How does a binder grip a surface that sets oily side chains right beside acidic ones? It has to cover the nonpolar patch while leaving nearby charges and backbone groups with partners or water. That is the problem posed by this XRE family transcriptional regulator from Ktedonobacterales, and the binder is a nanobody. All structures and binding effects here come from computation, with none measured in a laboratory.

Target: MPRLRLRVKEVSQEKGVSIMMLSRKSYLALNTIRSIYHNPYRRVGTDTLQKLAKALEVSIFDLMEEVPDEEPGEKK

Starting nanobody: QVKLEESGGGLVQAGGSLRLSCAASGRTSGIDSMGWFRQTPGKERELVAAIFSLVGFTHYADSVKGRFTISRDNAKSTVYLQMNSLKPEDTAVYYCAAKRPPYYFDYWGPGTQVTVSS

Residues are numbered sequentially along each chain, without an antibody numbering scheme. Each candidate mutates the running best nanobody and replaces it only after a predicted gain.

## Candidate 1

What does F105Y do in CDR3?

Prediction: A large loss, with no reliable pose. F105 rests against the target's F61, and its backbone hydrogen-bonds to the target's D62. The added hydroxyl may be hard to accommodate there.

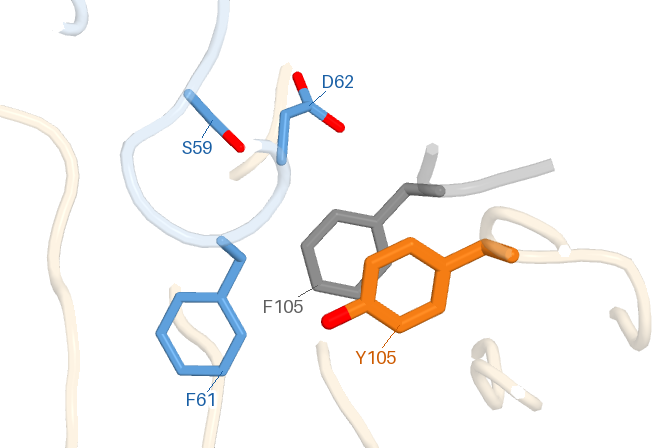
F105Y near the target's S59, F61 and D62, with the old side chain gray, the new one orange and target residues blue. Throughout, dashed lines are the polar contacts of just the one model drawn; the text follows the consensus of the predictions, so the two can differ.

## Candidate 2

How does F52P fare in CDR2?

Prediction: The nanobody is far less likely to bind, and the model cannot place it confidently. F52 spans the target's L4, F61, M64, E65 and E66. Proline probably lacks that reach, and it also constrains the backbone.

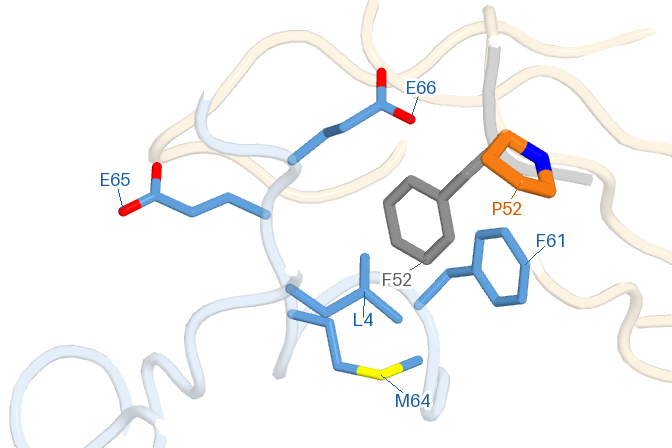
F52P, laid onto the earlier pose, with the target's L4, F61 and M64.

## Candidate 3

What follows from A50S+K99D+Y103D?

Prediction: Very harmful, leaving no dependable pose. A50 touches the target's F61, K99 hydrogen-bonds to its F61 and M64 backbone, and Y103 grazes its R7. Aspartate cannot donate lysine's bonds and may repel the acidic surface, though no mutation is isolated.

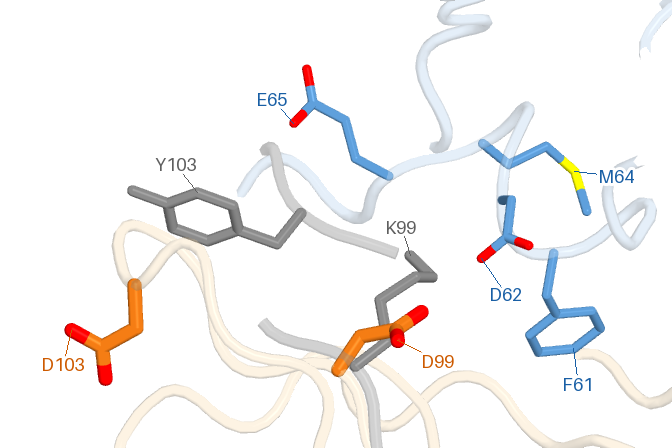
K99D+Y103D, laid onto the earlier pose, with the target's F61, D62, M64 and E65.

## Candidate 4

What happens with Y104L+F105M in CDR3?

Prediction: A gain, making this the running best. Y104 gives up packing on the target's V11 and D62 and a hydrogen bond to its E14. L104 only brushes the target's R7, and M105 has no stable contact. Elsewhere, framework F37 reaches the target's S59 and F61, while S33 replaces D32 in bonding to its E66. These flexible replacements may let the nanobody settle differently.

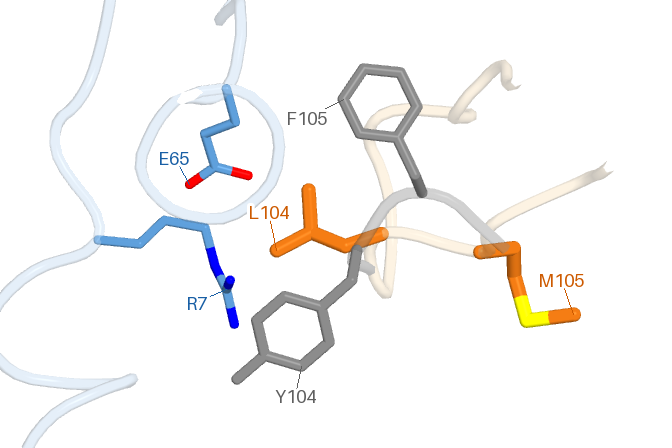
Y104L+F105M, with the old binder laid onto the new pose, near the target's R7 and E65.

## Candidate 5

What does L54N do in CDR2?

Prediction: The modelled interaction gets weaker. L54 packs against the target's P2, E66 and P68 and bonds to E66 through its backbone. N54 keeps no lasting contact, and the pose changes, perhaps because leucine's packing supported this arrangement.

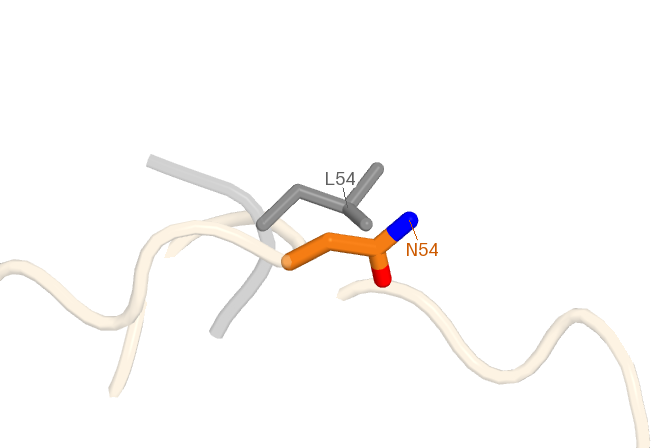
L54N, with the old binder laid onto the new pose and no target residue close enough to draw.

## Candidate 6

How does S33A+S53L fare?

Prediction: A loss. Both serines hydrogen-bond to the target's E66, S33 from CDR1 and S53 through its CDR2 backbone. Their nonpolar replacements make only glancing contacts. D32 regains its bond to the target's E66, but K99 loses one to its F61. The missing bonds may account for the loss.

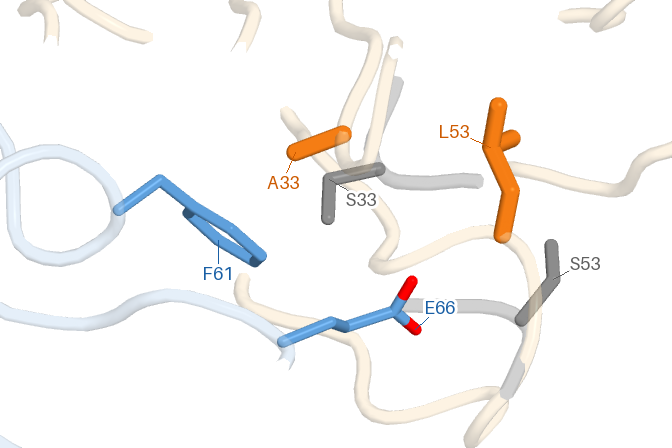
S33A+S53L with the target's F61 and E66.

## Candidate 7

What follows from S53L+L54N+P102G?

Prediction: Helpful, and all three mutations enter the running best. L53 only skims the target's E66, but N54 keeps the backbone bond to it and adds another hydrogen bond, plausibly because an amide suits glutamate. Where P102 had no steady contact, G102 bonds through its backbone to the target's R7 and E65. Glycine brings flexibility and the backbone NH that proline lacks. L54N alone was a predicted loss, so context matters.

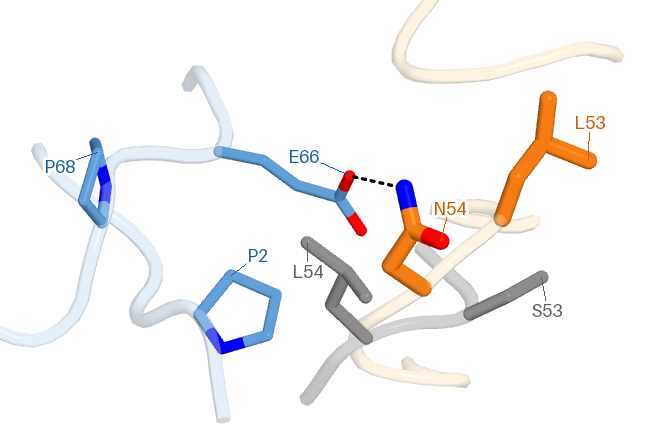
S53L+L54N with the target's P2, E66 and P68.

## Candidate 8

What does D32Y do in CDR1?

Prediction: Binding is less likely, by the model. D32 hydrogen-bonds to the backbone of the target's E66. Tyrosine lies against the target's E65 and E66 without that bond, and A50 and F52 lose contact with its F61. The ring seems a poor substitute for a short polar anchor.

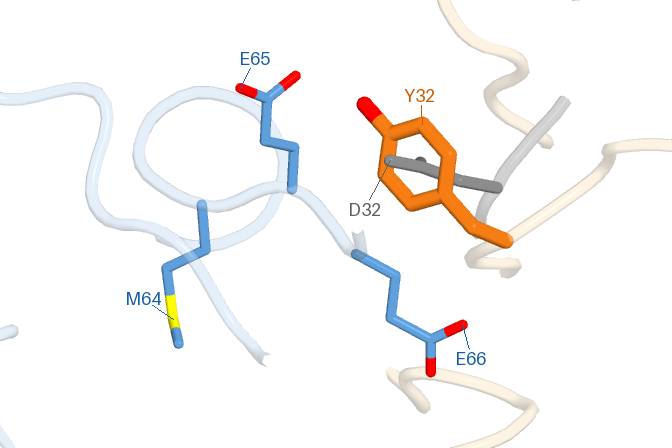
D32Y with the target's M64, E65 and E66.

## Candidate 9

What happens with D32E+S33D+F52V?

Prediction: A steep loss, with no trustworthy pose. The mutations lengthen the anchor to the target's E66, put a charge beside its F61 and shrink F52's broad contact surface. Any of these could be responsible.

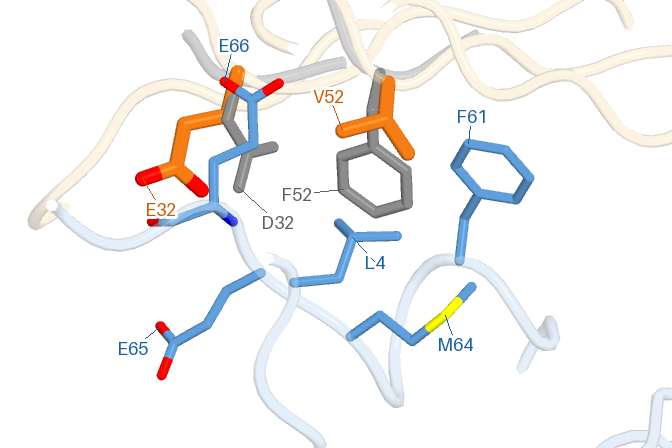
D32E+F52V, laid onto the earlier pose, with the target's L4, F61, M64 and E66.

## Candidate 10

How does F52Y fare?

Prediction: The modelled interaction gets much weaker. Y52 retains phenylalanine's packing and adds hydrogen bonds to the backbone of the target's F61 and M64. The contacts do not explain the loss, though burying a hydroxyl may cost more than those bonds return.

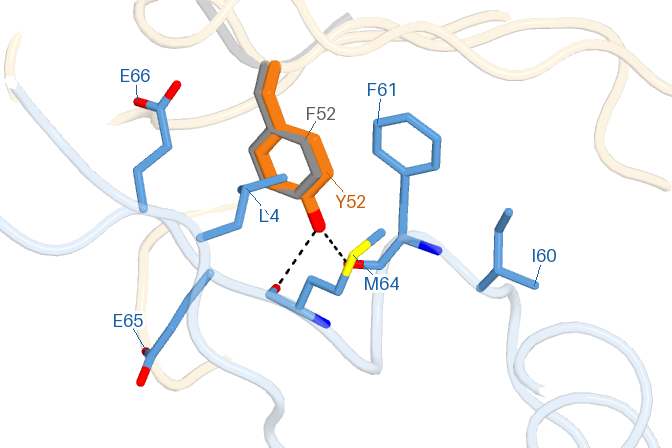
F52Y with the target's L4, F61, M64, E65 and E66.

## Candidate 11

What does D32S do?

Prediction: Strongly harmful. Serine still touches the target's E66 but loses the bond to its backbone. The pose shifts, taking A50, F52 and F57 off the target's F61. Aspartate may help hold CDR2 in position.

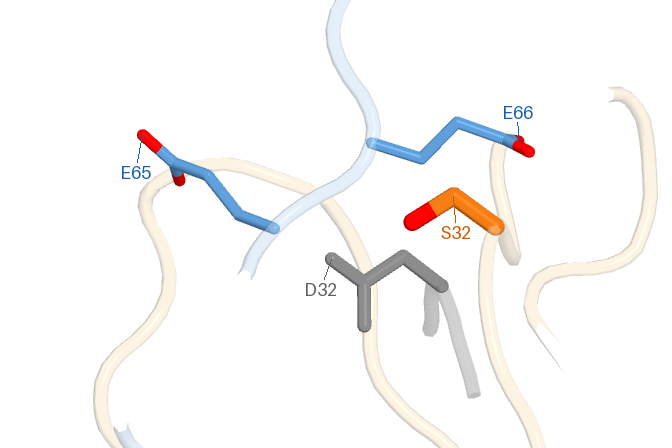
D32S with the target's E65 and E66.

## Candidate 12

What follows from D32I?

Prediction: A large loss. Isoleucine's side chain cannot hydrogen-bond to the target's E66 and finds no stable contact. The pose moves, and A50 and F52 leave the target's F61. A new salt bridge from the nanobody's E44 to the target's K54 apparently cannot compensate.

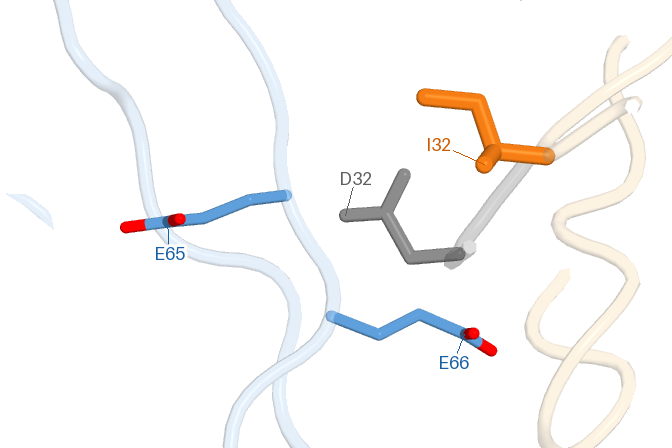
D32I with the target's E65 and E66.

## Candidate 13

What happens with F52Y+Y103G?

Prediction: Binding becomes far less likely, by the model. Y52 again adds bonds to the target's backbone, and G103 turns a faint contact with the target's R7 into a backbone hydrogen bond. F52Y alone was already a large predicted loss, so glycine's own effect is unclear.

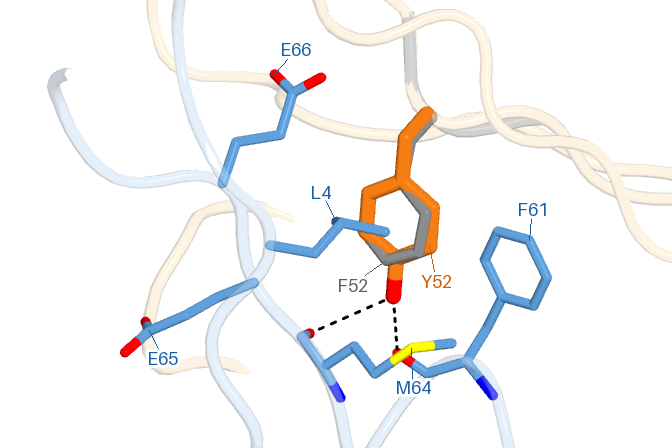
F52Y with the target's L4, F61, M64, E65 and E66.

## Candidate 14

How does V55L+K99R fare?

Prediction: Very harmful, and no convincing pose emerges. V55 fits against the target's P2, R3, L4 and E66, while K99 bonds to its M64 backbone. Both replacements keep their chemical class but are larger, suggesting crowding at one or both positions.

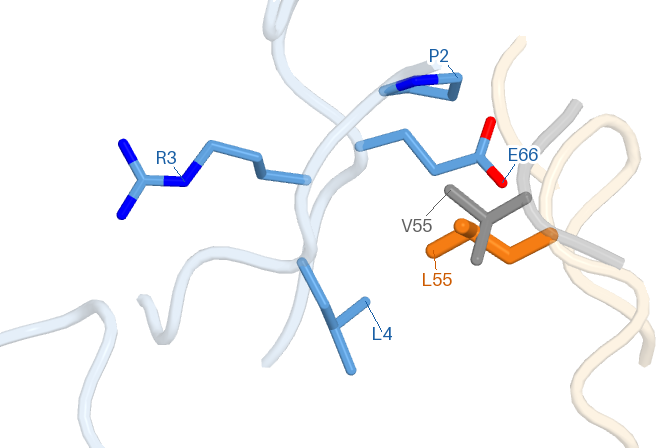
V55L with the target's P2, R3, L4 and E66.

## Candidate 15

What does I51E do in CDR2?

Prediction: The modelled interaction gets stronger, and this becomes the running best. Isoleucine and glutamate both make only marginal contact with the target's F61, but framework L47 and CDR3's M105 now pack against that ring. The benefit is probably indirect, and the contacts do not show why charge helps.

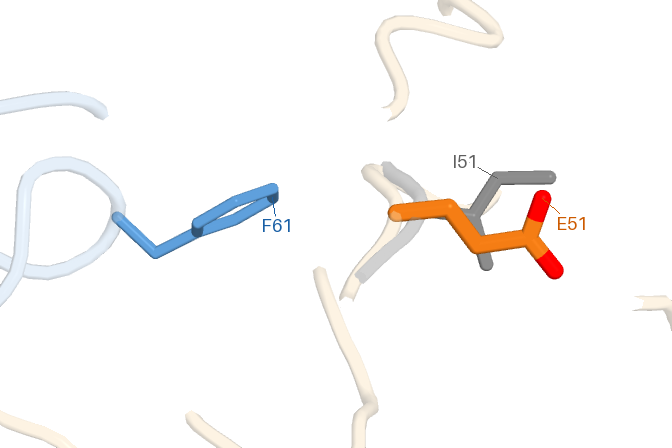
I51E with the target's F61.

## Candidate 16

What follows from S33F+A50L+K99Y?

Prediction: A severe loss, without a reliable pose. All three original residues border the target's F61. Bulkier replacements may overfill that space, and K99's charged hydrogen-bond donor is lost too.

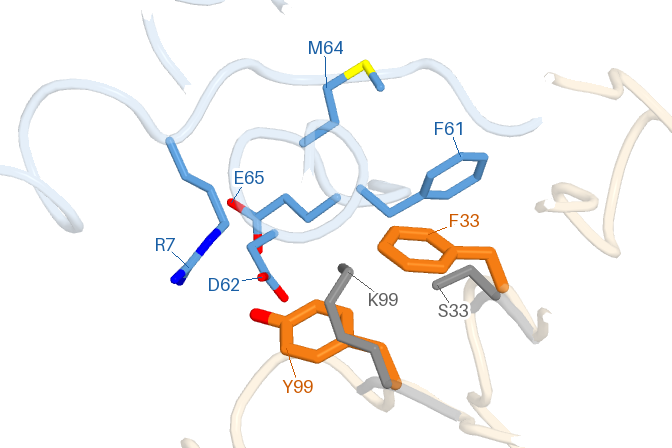
S33F+K99Y, laid onto the earlier pose, with the target's F61, D62, M64 and E65.

## Candidate 17

What happens with D32Q+K99M?

Prediction: The nanobody is much less likely to bind, and the model finds no confident placement. D32 and K99 bond to the target's backbone at E66 and M64, respectively. Glutamine alters the first anchor's length and charge, and methionine's side chain cannot donate the second bond. Their effects cannot be separated.

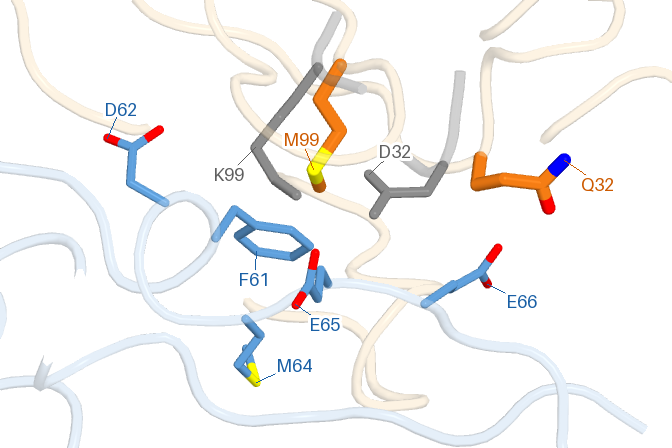
D32Q+K99M, laid onto the earlier pose, with the target's F61, D62, M64 and E66.

## What this target wants

The overall best is candidate 15, carrying I51E+S53L+L54N+P102G+Y104L+F105M. It shows a large predicted gain over the start, with a moderately confident interface.

Final nanobody: QVKLEESGGGLVQAGGSLRLSCAASGRTSGIDSMGWFRQTPGKERELVAAEFLNVGFTHYADSVKGRFTISRDNAKSTVYLQMNSLKPEDTAVYYCAAKRPGYLMDYWGPGTQVTVSS

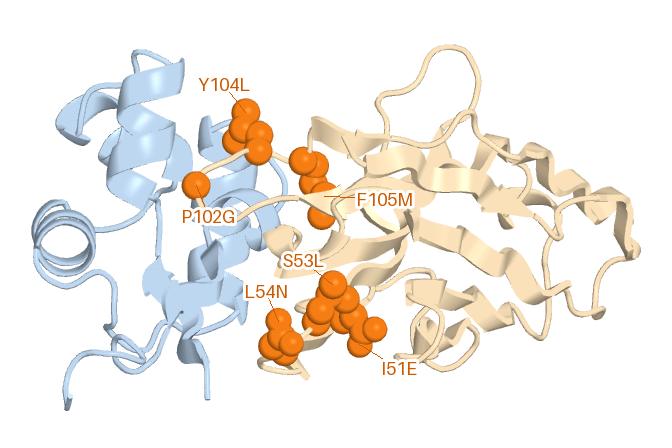
The whole final complex, with the target pale blue, the binder pale orange and side chains that differ from the start as orange spheres.

The predictions favor nonpolar cover for the target's L4, F61 and M64, supplied by the nanobody's F52, V55 and F57, with small S33 and A50 beside the F61 ring. In CDR3, aliphatic L104 and M105 end up packing on the target's V11 and F61, respectively.

Around that patch, the predictions favor well-placed hydrogen bonds: from the nanobody's D32 and N54 to the target's E66, from K99 to the target's M64, and from the G102 backbone to its R7 and E65. N54 is favored only alongside L53 and G102, and E51 appears to act indirectly.

They argue against replacing D32 or F52, even with a close relative, and against tyrosine at nanobody position 105. Replacing K99 or adding bulk around the target's F61 also looks risky, although those changes were tried only in combination. Extra hydrogen bonds alone do not ensure a predicted gain.